# Reading a nanobody interface, mutant by mutant

The target is a nucleotidyltransferase domain-containing protein from an unclassified Streptomyces.

Target sequence: MIRNVRIPSWLSSLLREAIFDFLGSTHCVEIFFFGSITRTAADQNGDVDILVIYEEGALKLAHAFCSHLRSLTTHPPLDVIALSRQEERETSFVAIVGAKRFWPPP

Starting nanobody, numbered sequentially along the chain: QVQLVQSGGGLVQAGGSLRLSCAASVRMDSIYGMGWYRQAPGKQRELVADIRRDGETFYADSGKGRFTISRDNAKNTVYLQMNRLKPEDTAVYYCHAIERNSLDSLAWGQGTQVTVSS

A model of the two together, with the target as the first chain:
């Protein structure tokens, strides 16, 4: 059980493998966790909420990547939300939901 | 992509009340969160209130205690009740929704003008 953002190591490994396979060395997305997995007493019967923020020029790659993420596991299911960089600036979603950065690593 | 249709708004004197409505084209259980932002001329769009799938609500300080967000799941609609309105509340109010598991997660309504006269 990993503390700080409370991400299980199996999930972290699965996500890092997907990033490497799909994105390679490009840095066109950021990935955050939010929702119950980021709280002290994570609810184990809930979905894992993932936010992908993508650069405007990477729309097609980001959409394909998000579709890939959604197919990685069925238990727990991954609920993936995608916002462009501009949409995040407009909403401040990361700050509002207290999202925790997963990628790129801090 | 979710479609959002707003209603309500208009001109009201300071101290008055308005209720804004926003109807979604999808069921509430497919939406992570819905709520309201506003934008006054020359200012950045700012959060007003948000209601999440689990019922948790968030309010910006500027409207806290005066504004109430609520949801009617049967009608796929959220409401913003705005009481004790001030001229500083004058803005275009935009409903937003963030859809779960959507490639175009963020949707905005068309906007509605709220004008509070002194």
């Amino acid at each position: 059980m990993i503390r700080n953002v409370r991400i299980p190591s199996w999930l972290s490994s699965l996500l890092r493998e997907a990033i490497f396979d799909f994105l390679g060395s490009t840095h066109c997305v950021e990935i955050f966790f939010f929702g119950s997995i980021t709280r002290t007493a994570a609810d184990q019967n809930g979905d894992v909420d993932i936010l992908v923020i993508y650069e405007e020029g990477a729309l097609k790659l980001a959409h394909a990547f998000c579709s890939h993420l959604r197919s990685l596991t069925t238990h727990p299911p991954l609920d993936v939300i995608a916002l462009s960089r501009q949409e995040e600036r407009e909403t401040s979603f990361v700050a509002i939901v207290g999202a925790k950065r997963f990628w790129p690593p801090p | 992509q979710v479609q959002l249709v707003q209603s309500g708004g208009g001109l009201v004197q300071a101290g008055g009340s308005l209720r804004l409505s926003c109807a979604a084209s999808v069921r509430m259980d497919s939406i992570y969160g819905m709520g309201w932002y506003r934008q006054a001329p020359g200012k950045q769009r700012e959060l007003v209130a948000d209601i999440r799938r689990d019922g948790e609500t968030f309010y910006a300080d500027s409207g806290k205690g005066r504004f109430t967000i609520s949801r009617d799941n049967a009608k796929n609609t959220v409401y913003l009740q705005m009481n004790r309105l001030k001229p500083e509340d004058t803005a275009v109010y935009y409903c937003h929704a963030i859809e779960r598991n959507s490639l175009d997660s963020l949707a905005w309504g068309q906007g509605t003008q709220v004008t509070v006269s002194s």

Every structure and outcome here is a computed prediction, not a laboratory measurement.

## 1. S105->N

Q: In the binder's CDR3 loop, S105 hydrogen-bonds to the backbone of target A82. How is predicted binding affected by S105->N?

A: Negatively, and the mutant cannot be placed reliably on the target. Asparagine can also form hydrogen bonds, but may be too bulky this close to the target strand. The starting sequence remains our working design.

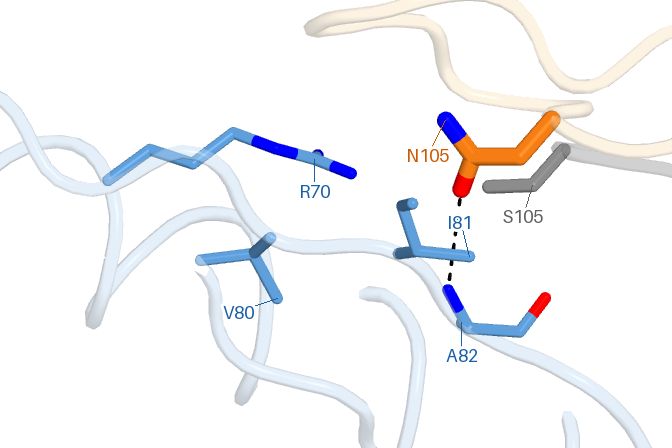
S105->N near target V80, I81 and A82, with the old side chain gray, the new one orange and target residues blue. Dashes in these pictures mark polar contacts in a single prediction; the text follows the consensus of the predictions, so the two can differ.

## 2. L103->H

Q: Binder L103, in CDR3, rests against target H63 and hydrogen-bonds to it through its own backbone. Does L103->H enhance predicted affinity over the working design?

A: No, it is comparable, so we keep leucine. Histidine still lies against H63 and bonds through its side chain, suggesting some freedom here. Elsewhere, binder N101 loses a hydrogen bond to target R70, and binder D104 nears the like-charged target E87.

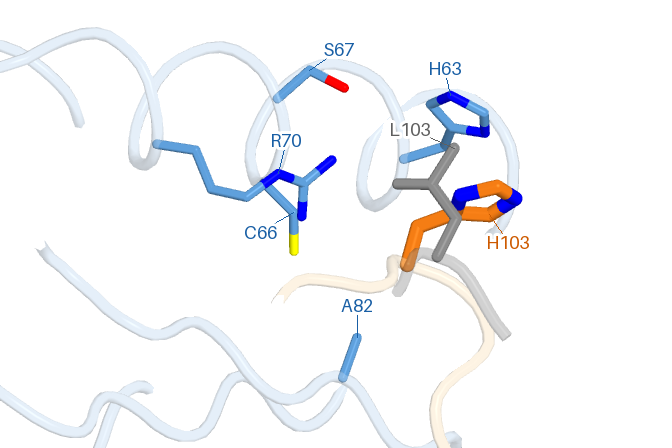
L103->H beside target H63, C66 and R70.

## 3. S105->P

Q: Return to binder S105 and its bond to target A82. Would S105->P be expected to loosen the grip?

A: No, the predicted grip stays about the same, and serine stays. Proline gives up the bond but nestles against target I81, A82 and L83, which may compensate. Other contacts shift too: binder D54 gains a salt bridge to target R39, while binder N101 loses its backbone pairing with target V80.

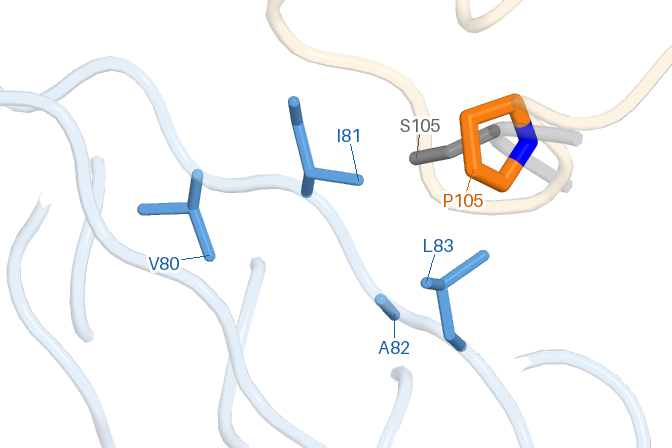
S105->P alongside target I81, A82 and L83.

## 4. F58->Y

Q: Binder F58, in CDR2, has no consistent contact with the target. Is predicted binding preserved with F58->Y?

A: Yes, essentially preserved. Tyrosine makes no lasting contact either, so its added hydroxyl probably finds no partner. The working design is unchanged.

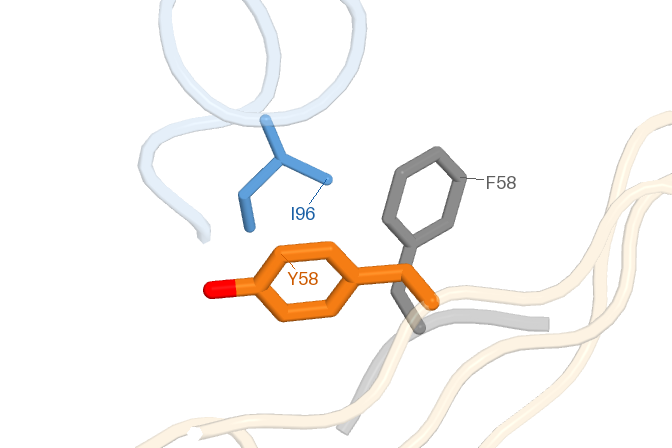
F58->Y with target I96.

## 5. L103->A + S105->G

Q: These binder residues meet target H63 and A82, respectively. Would you say L103->A + S105->G pushes predicted affinity up or down?

A: Down, with no dependable bound arrangement, so we drop the pair. Trimming both side chains removes contact surface and a hydroxyl, and glycine may loosen the loop. We cannot separate their effects.

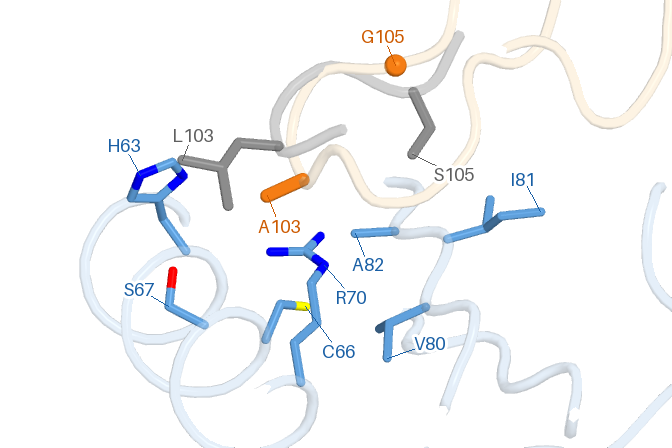
L103->A + S105->G near target H63, R70 and A82.

## 6. R52->V

Q: Binder R52, in CDR2, only grazes target V97. What does R52->V do to modelled binding?

A: It weakens it, and the docking becomes uncertain. So faint an original contact does not explain the loss. Arginine stays.

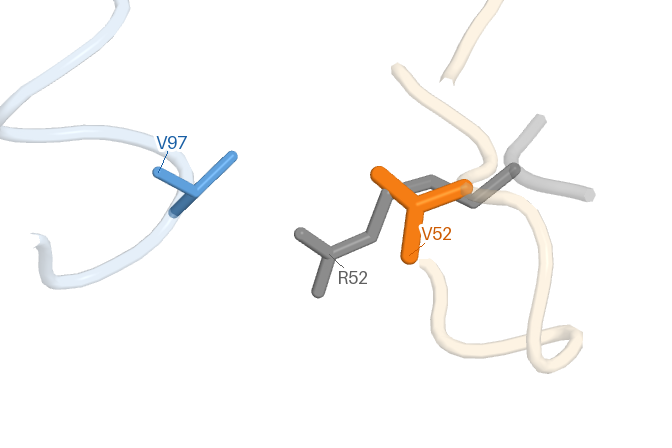
R52->V with target V97.

## 7. D104->G + L106->D

Q: In the binder's CDR3, D104 brushes target H63, while L106 leans on target E87 and T91. Does D104->G + L106->D raise predicted affinity?

A: No, it is greatly diminished, and no trustworthy complex emerges. Aspartate would exchange a nonpolar contact for a negative charge near the acidic E87, a plausible penalty, though glycine may contribute. Neither is kept.

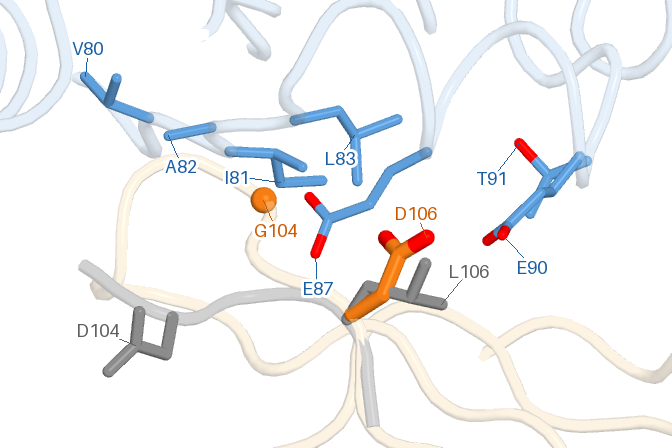
D104->G + L106->D laid onto the working design's pose, near target E87, E90 and T91.

## 8. R52->L + S102->G

Q: Binder R52 skims target V97, and the backbone of binder S102, in CDR3, hydrogen-bonds to target R70. Would R52->L + S102->G lose grip?

A: Yes, the predicted grip loosens sharply, leaving the placement unresolved. Glycine could still make a backbone bond, but might leave the loop too flexible. Losing R52 was already costly with valine, so either replacement could matter. We discard both.

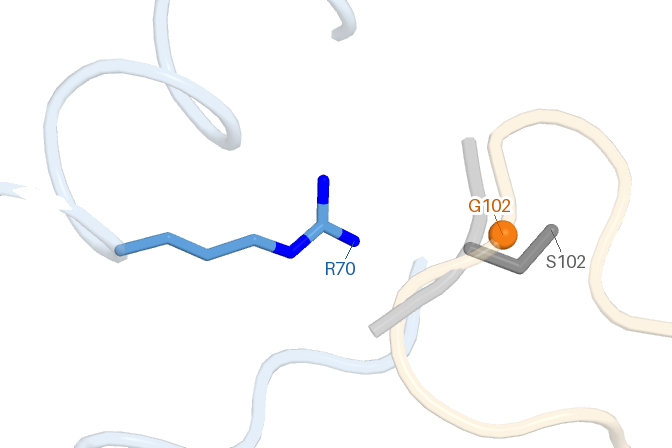
The S102->G replacement beside target R70.

## 9. Y32->R

Q: Binder Y32, in CDR1, sits against target F34, I81 and F93. Does predicted binding survive Y32->R?

A: It is severely reduced, and the mutant has no convincing position on the target. A flat aromatic ring probably suits this hydrophobic patch better than a flexible, charged chain. Tyrosine stays.

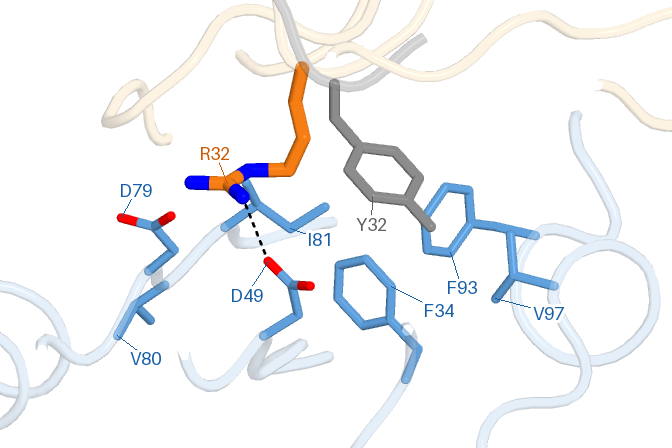
Y32->R among target F34, D49, I81 and F93.

## 10. S105->L + L106->S

Q: Binder S105 bonds to target A82, and binder L106 covers target E87 and T91. Which way does S105->L + L106->S move predicted affinity?

A: Far down, without a reliable binding geometry. The swap may crowd the strand at A82 while uncovering the helix at T91, but neither effect is isolated. The working design stands.

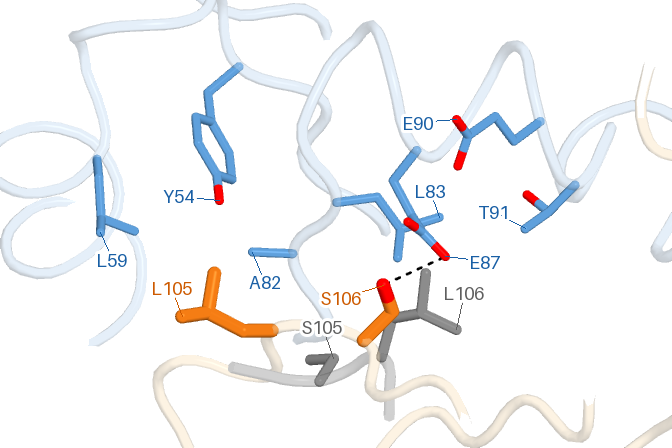
S105->L + L106->S near target A82, L83, E87 and T91.

## 11. G33->I

Q: Binder G33, in CDR1, makes no steady contact with the target. How does predicted binding respond to G33->I?

A: Positively. Isoleucine reaches target F93, plausibly extending the hydrophobic contact beside binder Y32, and it may also stiffen the loop. This mutant becomes the working design.

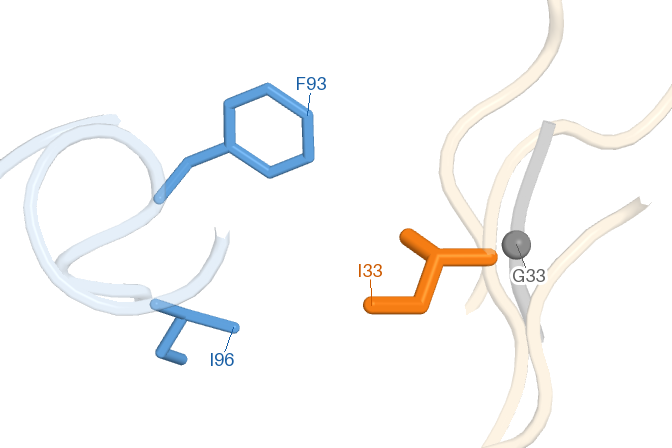
G33->I near target F93 and I96.

## 12. S105->E

Q: Binder S105 still bonds to the backbone of target A82. Does S105->E give higher predicted affinity than the working design?

A: No, much lower, and the complex cannot be modelled with confidence. A long, charged side chain probably fits poorly where compact serine and proline both sit comfortably. We keep serine.

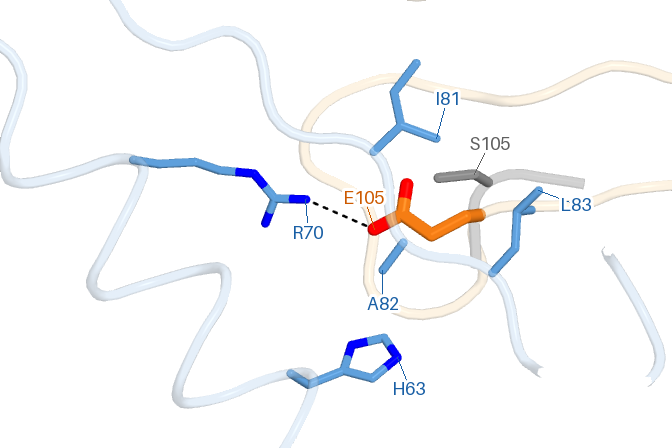
S105->E near target I81, A82 and L83.

## 13. L103->F + S105->W

Q: Binder L103 lies against target H63, and binder S105 bonds to target A82. If L103->F + S105->W were made, would we expect a looser grip?

A: Yes, far looser, with no settled bound structure predicted. Tryptophan may overfill position 105, although phenylalanine's share is unknown. Neither goes forward.

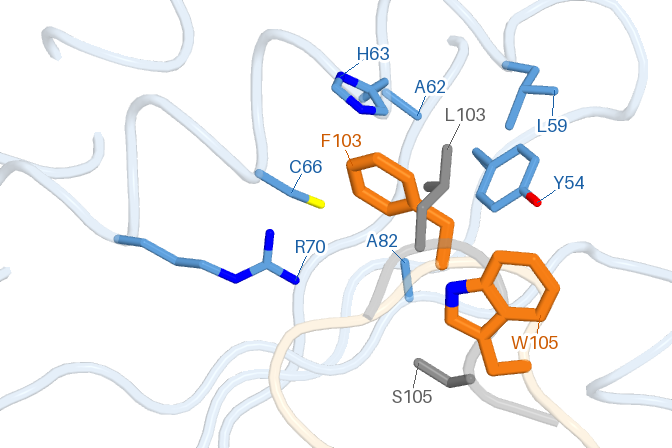
L103->F + S105->W near target H63, C66 and A82.

## 14. E99->Q

Q: Binder E99, in CDR3, has only glancing contact with target I81. Is modelled binding preserved with E99->Q?

A: Preserved and improved, so glutamine joins I33 in the working design. It scarcely reaches I81 either, and binder I33 loses its contact with target F93, so the contacts do not explain the gain. Removing a negative charge might help against a surface bearing several acidic residues.

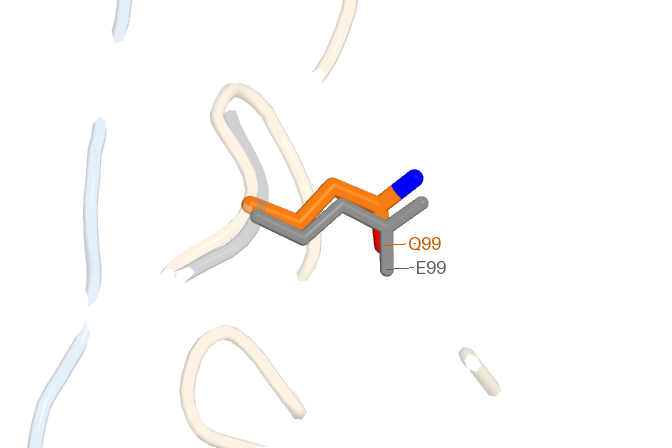
E99->Q, with no target residue close enough to be drawn.

## 15. Y32->R + R53->I

Q: Binder Y32 meets target F34, I81 and F93, while binder R53, in CDR2, now forms salt bridges with target D49 and D79. What is your guess for Y32->R + R53->I: predicted affinity up or down?

A: Down, so both are left out. R32 keeps touching F34 and I81 and pairs with D49, but leaves F93, which binder I33 touches again. I53 makes no stable contact, and binder N101 loses its bond to D79. The new salt bridge apparently cannot repay these combined losses.

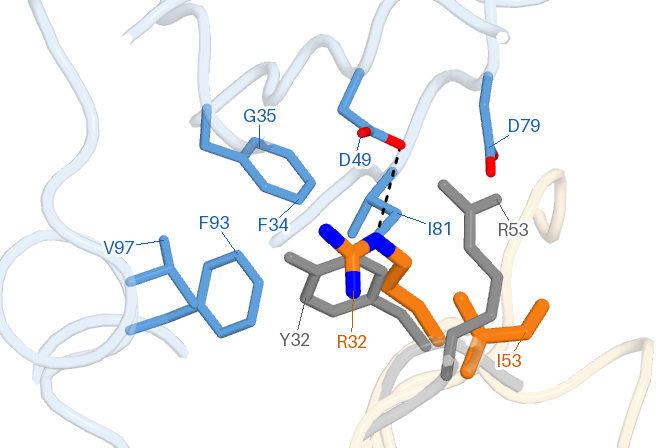
Y32->R + R53->I near target F34, D49, D79 and F93.

## 16. N101->Y

Q: Binder N101, in CDR3, touches target R70 and hydrogen-bonds to target D79. It also bonds to the backbone of target V80 through both its side chain and its backbone. How is predicted binding affected by N101->Y?

A: Very negatively. Tyrosine merely rests against D79, and the hydrogen bonds disappear. The small amide seems to fasten the loop to this strand in a way the large ring cannot. Asparagine stays.

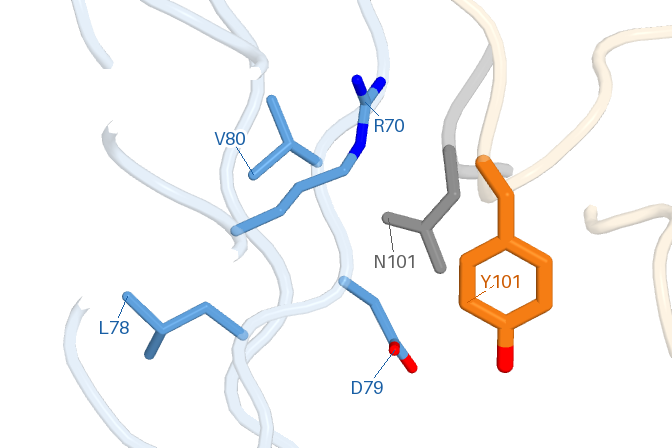
N101->Y beside target R70, D79 and V80.

## 17. L103->Q + S105->Y

Q: Again, binder L103 contacts target H63, and binder S105 bonds to target A82. Does L103->Q + S105->Y enhance predicted affinity?

A: No, it falls steeply, and the binder's placement is doubtful. Crowding at 105 would fit the earlier mutants, but glutamine is untested alone. We retain neither.

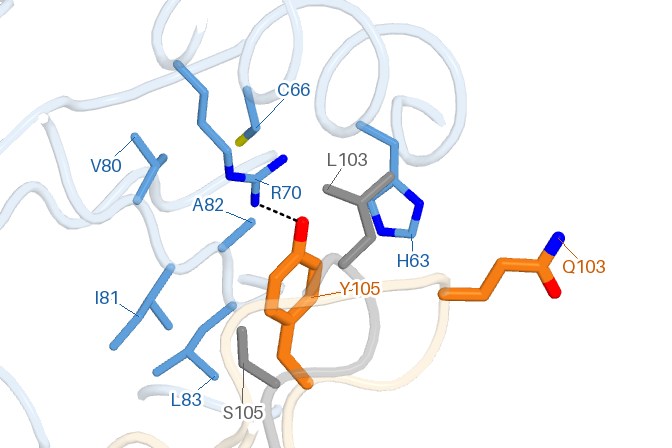
L103->Q + S105->Y near target H63, I81 and A82.

## 18. I98->F + L103->P

Q: In the binder's CDR3, I98 presses against target I81 and F93, and L103 against target H63. Would I98->F + L103->P be predicted to lose grip?

A: No, the predicted grip tightens, and both enter the working design. F98 spans target L83, T91 and F93, while P103 keeps the H63 contact. Binder S105 settles against target I81 and A82, though binder Y32 leaves I81. The larger ring may fill the hydrophobic patch better and proline may steady the loop, but the credit belongs to the pair.

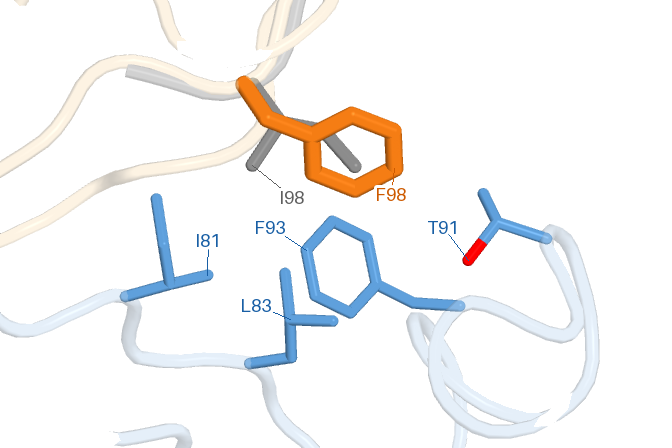
The I98->F replacement among target I81, L83, T91 and F93.

## 19. R53->S

Q: In this working design, binder R53 only skirts target D47 and D79. Is predicted binding preserved with R53->S?

A: Yes, essentially preserved. Serine has no persistent contact, and binder R100 loses its contact with target I81. Arginine at 53 seems dispensable in this setting, but with no gain from replacing it, we keep it.

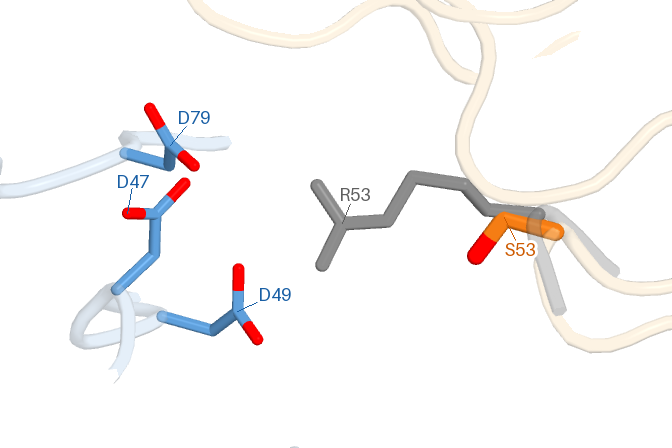
R53->S near target D47, D49 and D79.

## What the predictions favor

The best design overall carries G33->I + I98->F + E99->Q + L103->P. Its predicted binding is far better than the start's, with moderate confidence in the modelled interface.

Final sequence: QVQLVQSGGGLVQAGGSLRLSCAASVRMDSIYIMGWYRQAPGKQRELVADIRRDGETFYADSGKGRFTISRDNAKNTVYLQMNRLKPEDTAVYYCHAFQRNSPDSLAWGQGTQVTVSS

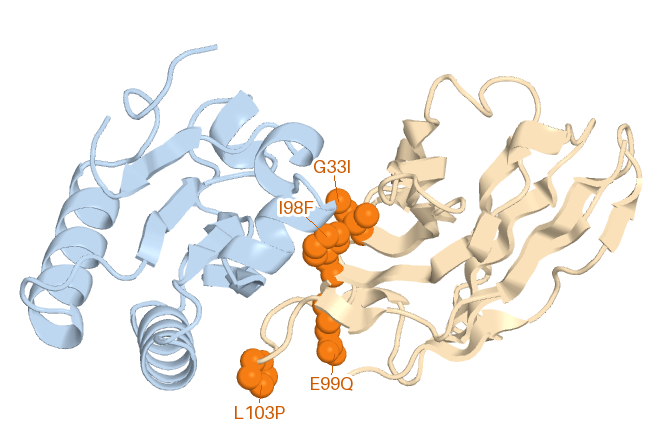
The final complex, with the target pale blue, the binder pale orange and side chains that differ from the start as orange spheres.

Along the target strand from D79 to A82, the predictions favor precise polar contacts. Binder R100 forms salt bridges with target D47 and D79, though it was never varied. Binder N101 supplies a small amide that bonds to D79 and V80. Position 105 of the binder suits a compact residue: serine bonds to A82, and proline performs comparably.

Around target F93, they favor aromatic and nonpolar side chains. Binder Y32 covers target F34 and F93, and binder F98, introduced together with P103, covers L83, T91 and F93. Binder L106 and the framework residues Y37 and W108 gather around target T91. At the edge, target H63 accepts leucine, histidine or proline at binder position 103. Isoleucine at binder 33 and neutral glutamine at 99 are also favored, although neither makes a firm contact in the final model.

The replacements to avoid, on these predictions, are arginine at binder 32, tyrosine at 101, and bulky or acidic side chains at 105. Exchanging L106 for a small polar or acidic residue is suspect, though seen only in pairs. Binder R52 is best left in place, even though its contacts do not reveal why.